The target was a colicin D immunity protein domain-containing protein from Mycobacteriaceae, possibly a single domain of it. Its site was an acidic patch formed by a helix and the loops that follow, and the binder was a nanobody. All structures and outcomes were computed, and none was tested by experiment.

Target sequence: MSASLLDPTFLALLKNLDLFIAQEITPGEFETRFMQGNGKLLRQTMDGYKFSYDTYMNLFYVVDDYVEHPDLRTEPEGLGDDDLREAAVAARAGFNGELAALRLDAYGHPLTDFR

Starting nanobody: EVQLLESGGGLVQAGDSLRLSCAASGRTISRYRMGWFRQAPGKEREFVAAIGEKGRGGYYADSVKGRFTISRDNAKNTVYLQMNSLKPEDTAIYYCAATNARITVNPHREEYIDYWGQGTQVTVSS

Predicted structure:
Amino acid sequence: MSASLLDPTFLALLKNLDLFIAQEITPGEFETRFMQGNGKLLRQTMDGYKFSYDTYMNLFYVVDDYVEHPDLRTEPEGLGDDDLREAAVAARAGFNGELAALRLDAYGHPLTDFR
Amino acid sequence: EVQLLESGGGLVQAGDSLRLSCAASGRTISRYRMGWFRQAPGKEREFVAAIGEKGRGGYYADSVKGRFTISRDNAKNTVYLQMNSLKPEDTAIYYCAATNARITVNPHREEYIDYWGQGTQVTVSS
Repeated sequence: MSASLLDPTFLALLKNLDLFIAQEITPGEFETRFMQGNGKLLRQTMDGYKFSYDTYMNLFYVVDDYVEHPDLRTEPEGLGDDDLREAAVAARAGFNGELAALRLDAYGHPLTDFR
Repeated sequence: EVQLLESGGGLVQAGDSLRLSCAASGRTISRYRMGWFRQAPGKEREFVAAIGEKGRGGYYADSVKGRFTISRDNAKNTVYLQMNSLKPEDTAIYYCAATNARITVNPHREEYIDYWGQGTQVTVSS
């Protein structure tokens, strides 16, 4: 099995998306982990290993507007758990499509593998 | 429907500051992500700055980071762009932009913008 070709911070995002989608971490824990990595991902782009800027920023603005506790959802209301989960699913699908276009699996291992 | 009207543009010298305003009408901007784009003569319109519905902080193009600040005042239905340390390269028509915060898109992409202002000219001389 080849090593992943992805930047470790981007790979961590993909793993946290999968954990959140599988309900193994809470929406609040996903938000926390996402925001901890955000500045790094925006500054750490590498040719050939970049995550999609557009797919990332679509997810980012949902996380940025997310409000974990319902009693804090006042005007402006912000986004709730269902909004965050929907965006995570869409982002993971978008990243998978972009990785496949580069002939990589969902974690950045080469698909050609080997002939 | 949201109508956006920019103001505050003008002719200034390099190093000067300028504050643009974007007054919204028709609807409150409280459920919109707001942004600024600019278009220099002969160039494509480019992203400048954006701010989410909750107003937690601005996000900027690399060319303006540290010099420009976006803010919003939902009570006044207005978005601002504070532009400091202006350079001749900042010369452009500046457009206010709004996109629905309930859709999983980002306000950095022109194709995701629902409403545009008519623009205000900023000219920075040497």

Residues are numbered sequentially along each chain, without an antibody numbering scheme. In the starting model, the first baseline, the binder's CDR3 lay along the target helix at Asp54, Asn58 and Tyr61. CDR1 and CDR2 met target Asp65, and CDR2 and CDR3 both reached the target loop from Pro76 to Leu79.

The first mutant combined A101D and N106H and was predicted to bind far more weakly than the baseline. Binder Asn106 had hydrogen-bonded to target Asp54 and Asn58 and packed against Met57 and Tyr61, a fit that a larger histidine ring might not reproduce. Binder Ala101 had lain near target Asp65, where another carboxylate could be repelled. The mutant could not be placed reliably on the target, and either substitution might have been responsible.

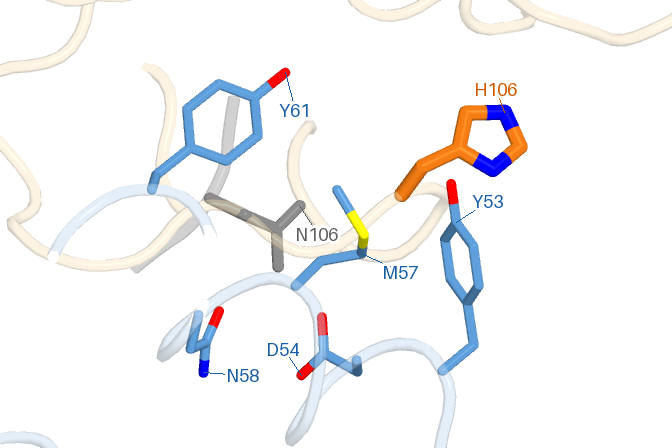
N106H overlaid on the baseline pose near target Asp54, Asn58 and Tyr61, with the old side chain gray, the new one orange and target residues blue. In every panel, a dashed line is a polar contact in that particular model; the text counts only contacts that most of the models share.

R109M with Y112F likely made the nanobody a much looser binder. Binder Arg109 had formed a salt bridge with target Asp54, and Tyr112 had hydrogen-bonded to the same residue. Methionine has no charge and phenylalanine no hydroxyl, so the pair withdrew polar partners from an acidic group. No dependable complex emerged.

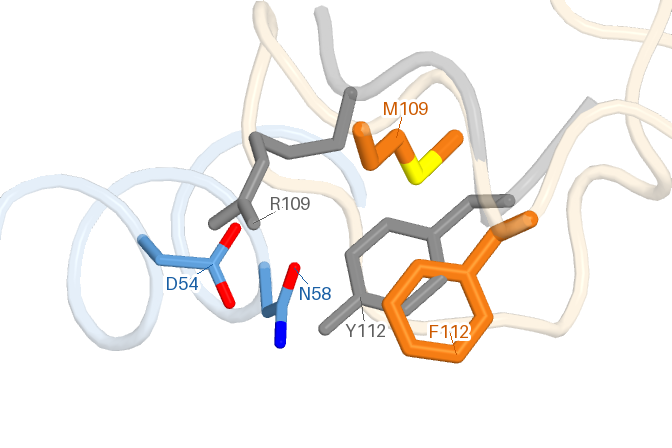
R109M and Y112F overlaid on the baseline pose beside target Asp54 and Asn58.

For the T104G and V105I mutant, computed binding was stronger than that of the baseline. Binder Thr104 had packed against target Asn58, Val62 and Ala87, whereas Gly104 made a backbone hydrogen bond to Asn58. Ile105, like the valine before it, only grazed the target. Elsewhere, binder Tyr59 gained packing against target Leu42, and binder Ile103 against target Asp83. Glycine may have let CDR3 settle differently on the helix, although its effect was not isolated. Both substitutions entered the baseline.

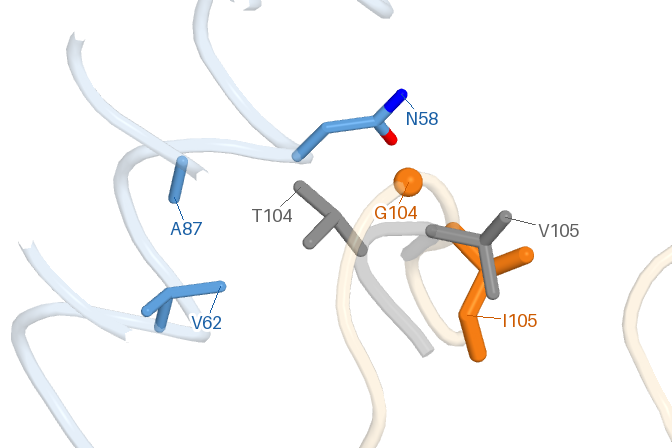
T104G and V105I with target Asn58, Val62 and Ala87.

S30G with R56G was predicted to reduce affinity sharply and gave no reliable pose. Binder Ser30 had made no lasting contact, but Arg56 had formed a salt bridge with target Glu31 and hydrogen-bonded to the backbone of Asp64 and Tyr66. Glycine can do none of this side-chain work, making the arginine's loss the likelier cause.

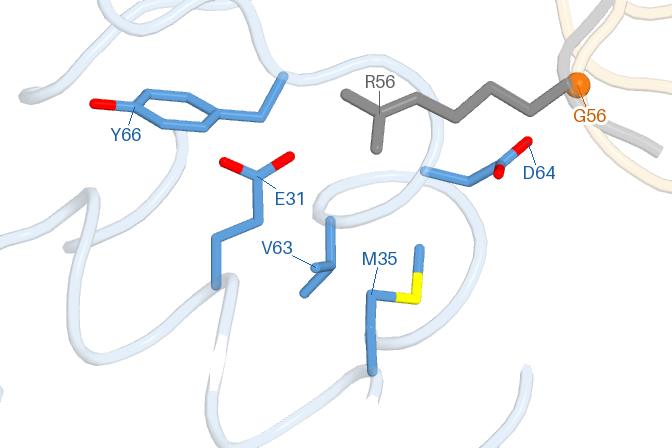
R56G overlaid on the baseline pose near target Glu31, Asp64 and Tyr66.

The R33F and G104S mutant bound far more weakly in the prediction, with no well-defined complex. Binder Arg33 had both packed against target Tyr61 and formed a salt bridge with Asp65. Phenylalanine might preserve the packing but could not balance the charge. Serine may also have disturbed the backbone bond from binder Gly104 to target Asn58, though the starting design had accommodated threonine there.

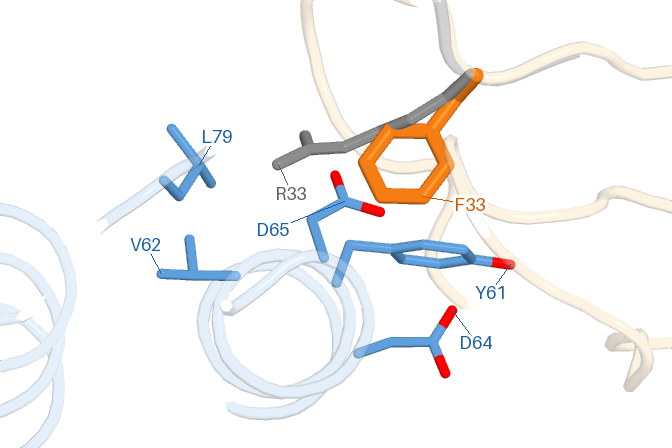
R33F overlaid on the baseline pose near target Tyr61 and Asp65.

Y59G and R102F together likely loosened binding greatly, and the mutant found no convincing pose. In this baseline, binder Tyr59 rested against target Leu42 and Met57, and glycine removed the ring that covered those nonpolar side chains. Binder Arg102 only brushed target Val62, so its contacts explained little, although its charge may have suited the acidic surface.

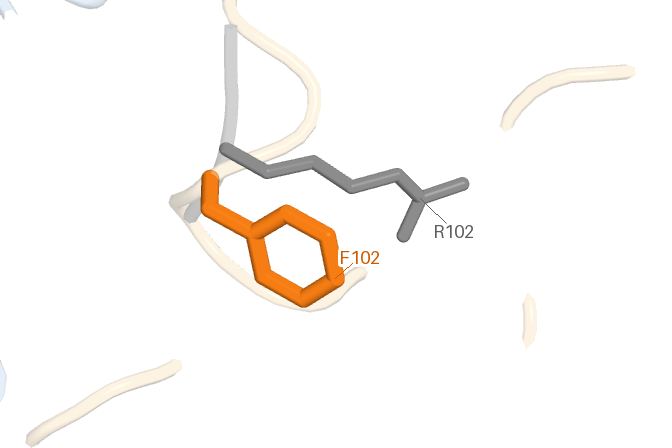
R102F overlaid on the baseline pose, with no target residue near enough to be drawn.

With I105R and R109S, modelled binding was stronger than that of the baseline. Binder Arg105 made only glancing contact with target Asn58 and Tyr61, while Ser109 gave up the arginine's salt bridge to target Asp54 and its packing against Tyr53. These local changes did not explain the gain, but other contacts moved too. Binder Arg31 went from packing against target Glu77 to forming a salt bridge with it, and binder Glu53 engaged target Pro76 and the Gly78 backbone. Meanwhile, binder Lys54 lost a bond to the target's Tyr66 backbone, and binder Arg56 its bridge to target Glu31. The pair was carried forward, showing that the Arg109 salt bridge was dispensable in this setting.

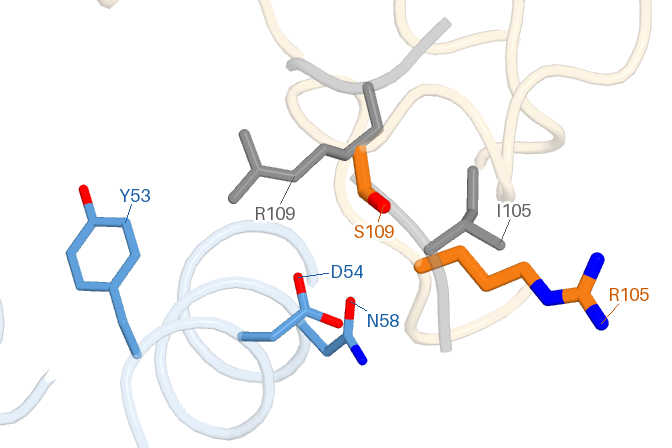
R109S and I105R with target Tyr53, Asp54 and Asn58.

R31L with R33I was predicted to lower affinity greatly against this new baseline. The binder's two CDR1 arginines had formed salt bridges with target Glu77 and Asp65, respectively. Leucine and isoleucine offered only hydrocarbon to those carboxylates, which plausibly explained why no trustworthy pose remained.

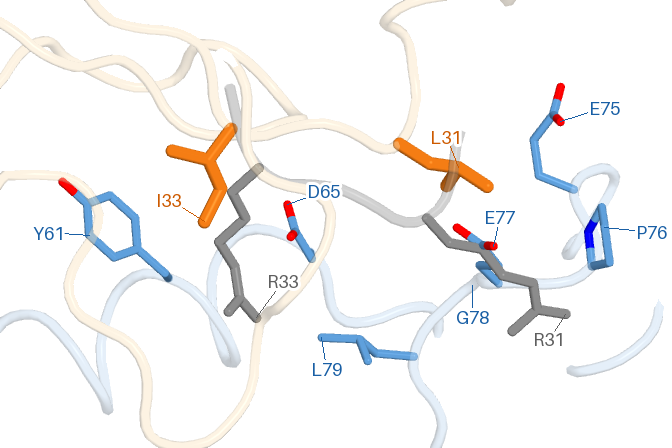
R33I and R31L with target Tyr61, Asp65 and Glu77.

The R56Y and G104N mutant was expected to bind far more weakly and could not be positioned with confidence. Binder Arg56 had bonded to the target backbone at Asp64 and Tyr66. A guanidinium group can donate hydrogen bonds to neighbouring carbonyls at once, which a tyrosine hydroxyl can hardly match. Asparagine also added bulk where binder Gly104 lay close to target Asn58 and Val62.

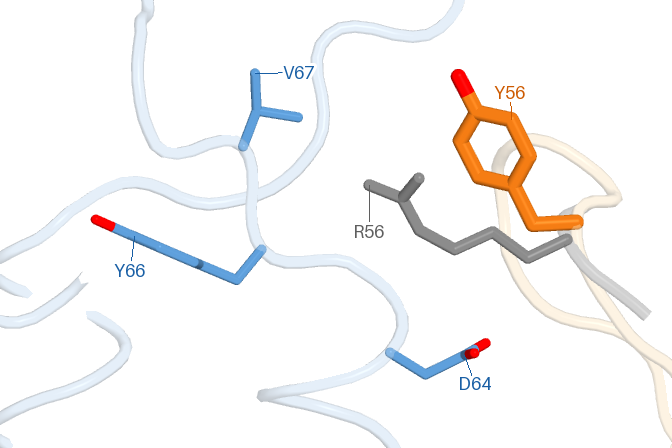
R56Y overlaid on the baseline pose near target Asp64, Tyr66 and Val67.

A101G with R102I likely produced a much looser binder, with no credible complex. Binder Arg102 now hydrogen-bonded to the backbone of target Gly78, which an isoleucine side chain cannot do. Binder Ala101 had only skimmed target Asp65 and Leu79, but glycine there may have made CDR3 too flexible.

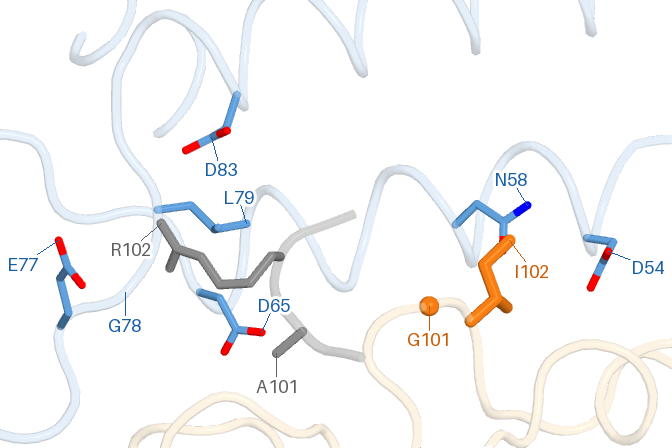
R102I and A101G overlaid on the baseline pose near target Asp65, Gly78 and Leu79.

For G52K with E111T, computed binding fell far below that of the baseline, and the pose was unresolved. Binder Glu111 had sat near the like charge of target Asp54, so threonine might have relieved some repulsion. Binder Gly52, however, lay just against target Tyr61, Asp64 and Asp65. There was probably too little room for lysine, however suitable its charge.

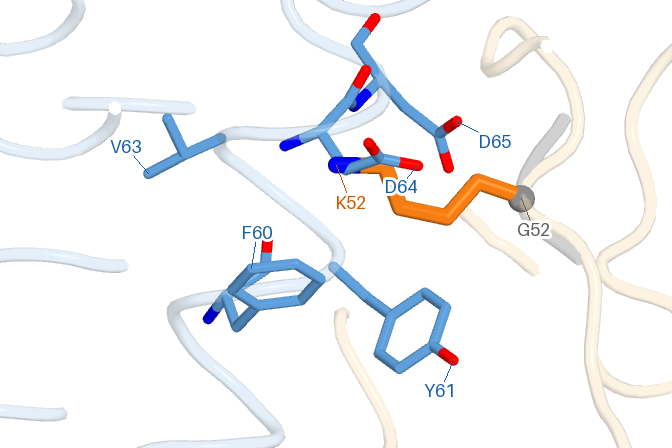
G52K overlaid on the baseline pose near target Tyr61, Asp64 and Asp65.

R31T with R56S was predicted to cut affinity severely and left no reliable binding arrangement. Threonine could not replace the salt bridge from binder Arg31 to target Glu77, and serine was probably too short to reach the target backbone at Asp64 and Tyr66. Polarity alone seemed a poor substitute for arginine's length and charge.

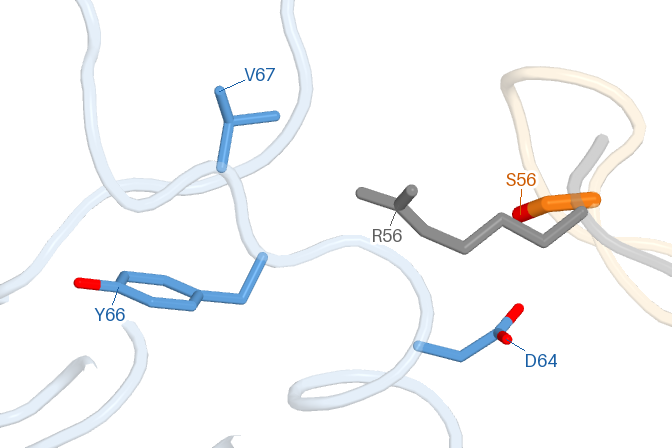
R56S overlaid on the baseline pose near target Asp64, Tyr66 and Val67.

The E53R and H108Q mutant bound far more weakly in the model and had no dependable pose. Binder Glu53 lay near the like charge of target Asp65, but it also bonded to that residue through its own backbone, packed against Pro76 and hydrogen-bonded to the Gly78 backbone. Arginine may have broken this fit to the loop. Glutamine, meanwhile, removed the ring of binder His108, which had packed against and hydrogen-bonded to target Tyr61.

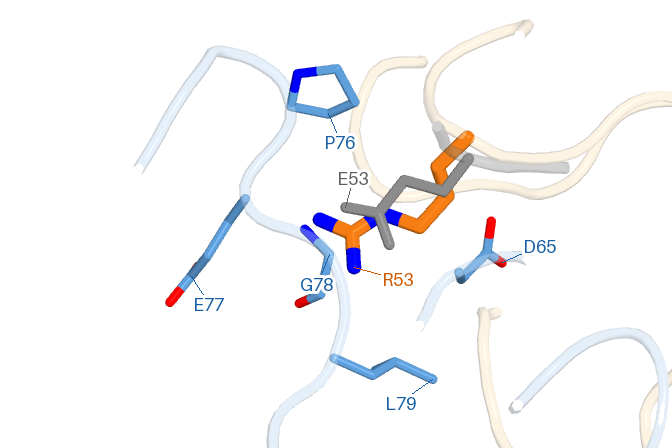
E53R overlaid on the baseline pose near target Asp65, Pro76 and Gly78.

A50R and I103T likely made binding much looser, and no convincing complex was found. Binder Ala50 had lightly touched target Tyr61, as binder Ile103 had target Val62. Such slight contacts did not explain the result, although arginine may have crowded the tyrosine.

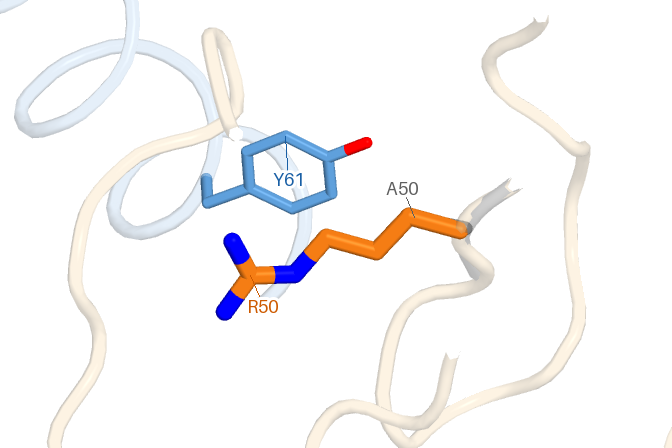
A50R overlaid on the baseline pose beside target Tyr61.

When E53R was paired with R102L, predicted binding was far weaker than that of the baseline. Binder Arg53 did form a salt bridge with target Asp65, but the pose shifted. Its backbone bond moved to target Asp64, and the contacts with Pro76 and Gly78 disappeared. Binder Leu102 made no steady contact, forfeiting the arginine's bond to target Gly78. Binder Lys54 also slid toward target Asp64 and released Val67 and Pro76, while binder Arg56 regained its bridge to target Glu31. The new charge pairs apparently could not compensate for losing hold of the target loop.

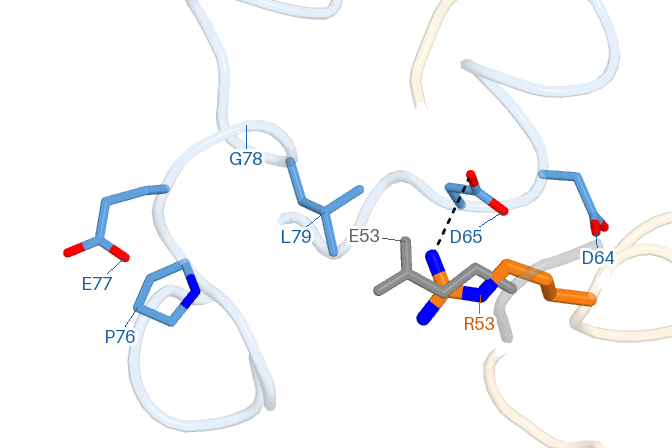
E53R with target Asp64, Asp65, Pro76 and Gly78.

G52F with N106G was predicted to reduce affinity drastically and yielded no reliable pose. Phenylalanine put a large ring where binder Gly52 had approached target Tyr61, Asp64 and Asp65. Glycine removed the side chain with which binder Asn106 had engaged target Asp54, Met57, Asn58 and Tyr61. Crowding, lost contacts or both could account for the result.

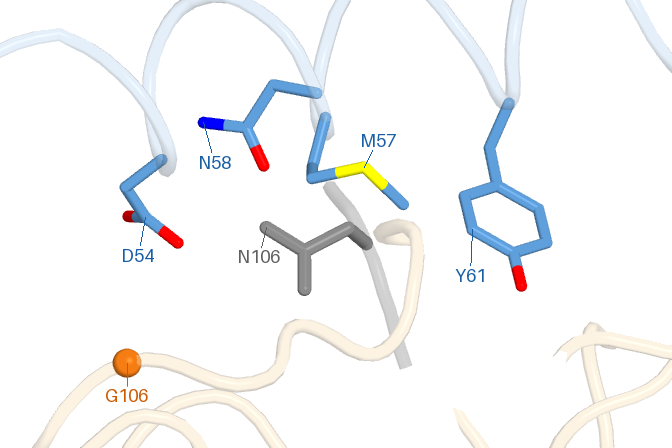
N106G overlaid on the baseline pose near target Asp54, Met57, Asn58 and Tyr61.

The best design overall was therefore the I105R and R109S mutant, which differed from the start by T104G, V105R and R109S. It was predicted to bind better than the starting nanobody, with moderate confidence in the modelled interface.

Final nanobody: EVQLLESGGGLVQAGDSLRLSCAASGRTISRYRMGWFRQAPGKEREFVAAIGEKGRGGYYADSVKGRFTISRDNAKNTVYLQMNSLKPEDTAIYYCAATNARIGRNPHSEEYIDYWGQGTQVTVSS

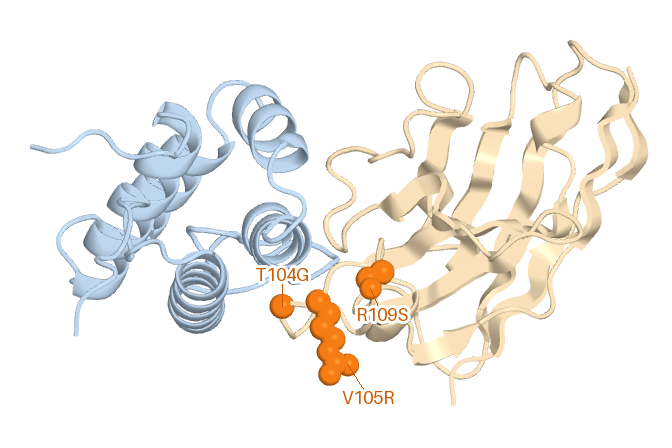
The final complex, with the target pale blue, the binder pale orange and side chains that differ from the start as orange spheres.

Because substitutions came in pairs, the preference at any one position remained an inference. The predictions favored long, basic side chains around the acidic site: binder Arg31 and Arg33 for target Glu77 and Asp65, and binder Lys54, Arg56 and Arg102 for the backbone of the target's loops. Binder Glu53 suited the loop at target Pro76 and Gly78 despite its charge. On the helix, the models favored the compact amide of binder Asn106 at target Asp54 and Asn58, the rings of binder Tyr59, Pro107 and His108 against target Tyr61, and binder Tyr112 as a hydrogen-bond partner for target Asn58. Small residues were favored at binder positions 50, 52 and 104, and the combination of Arg105 with Ser109 was preferred. The predictions argued against replacing the contacting CDR1, CDR2 or position 102 arginines with nonpolar or short residues, and against adding positive charge where it would crowd the interface or displace the contacts with the target's loops.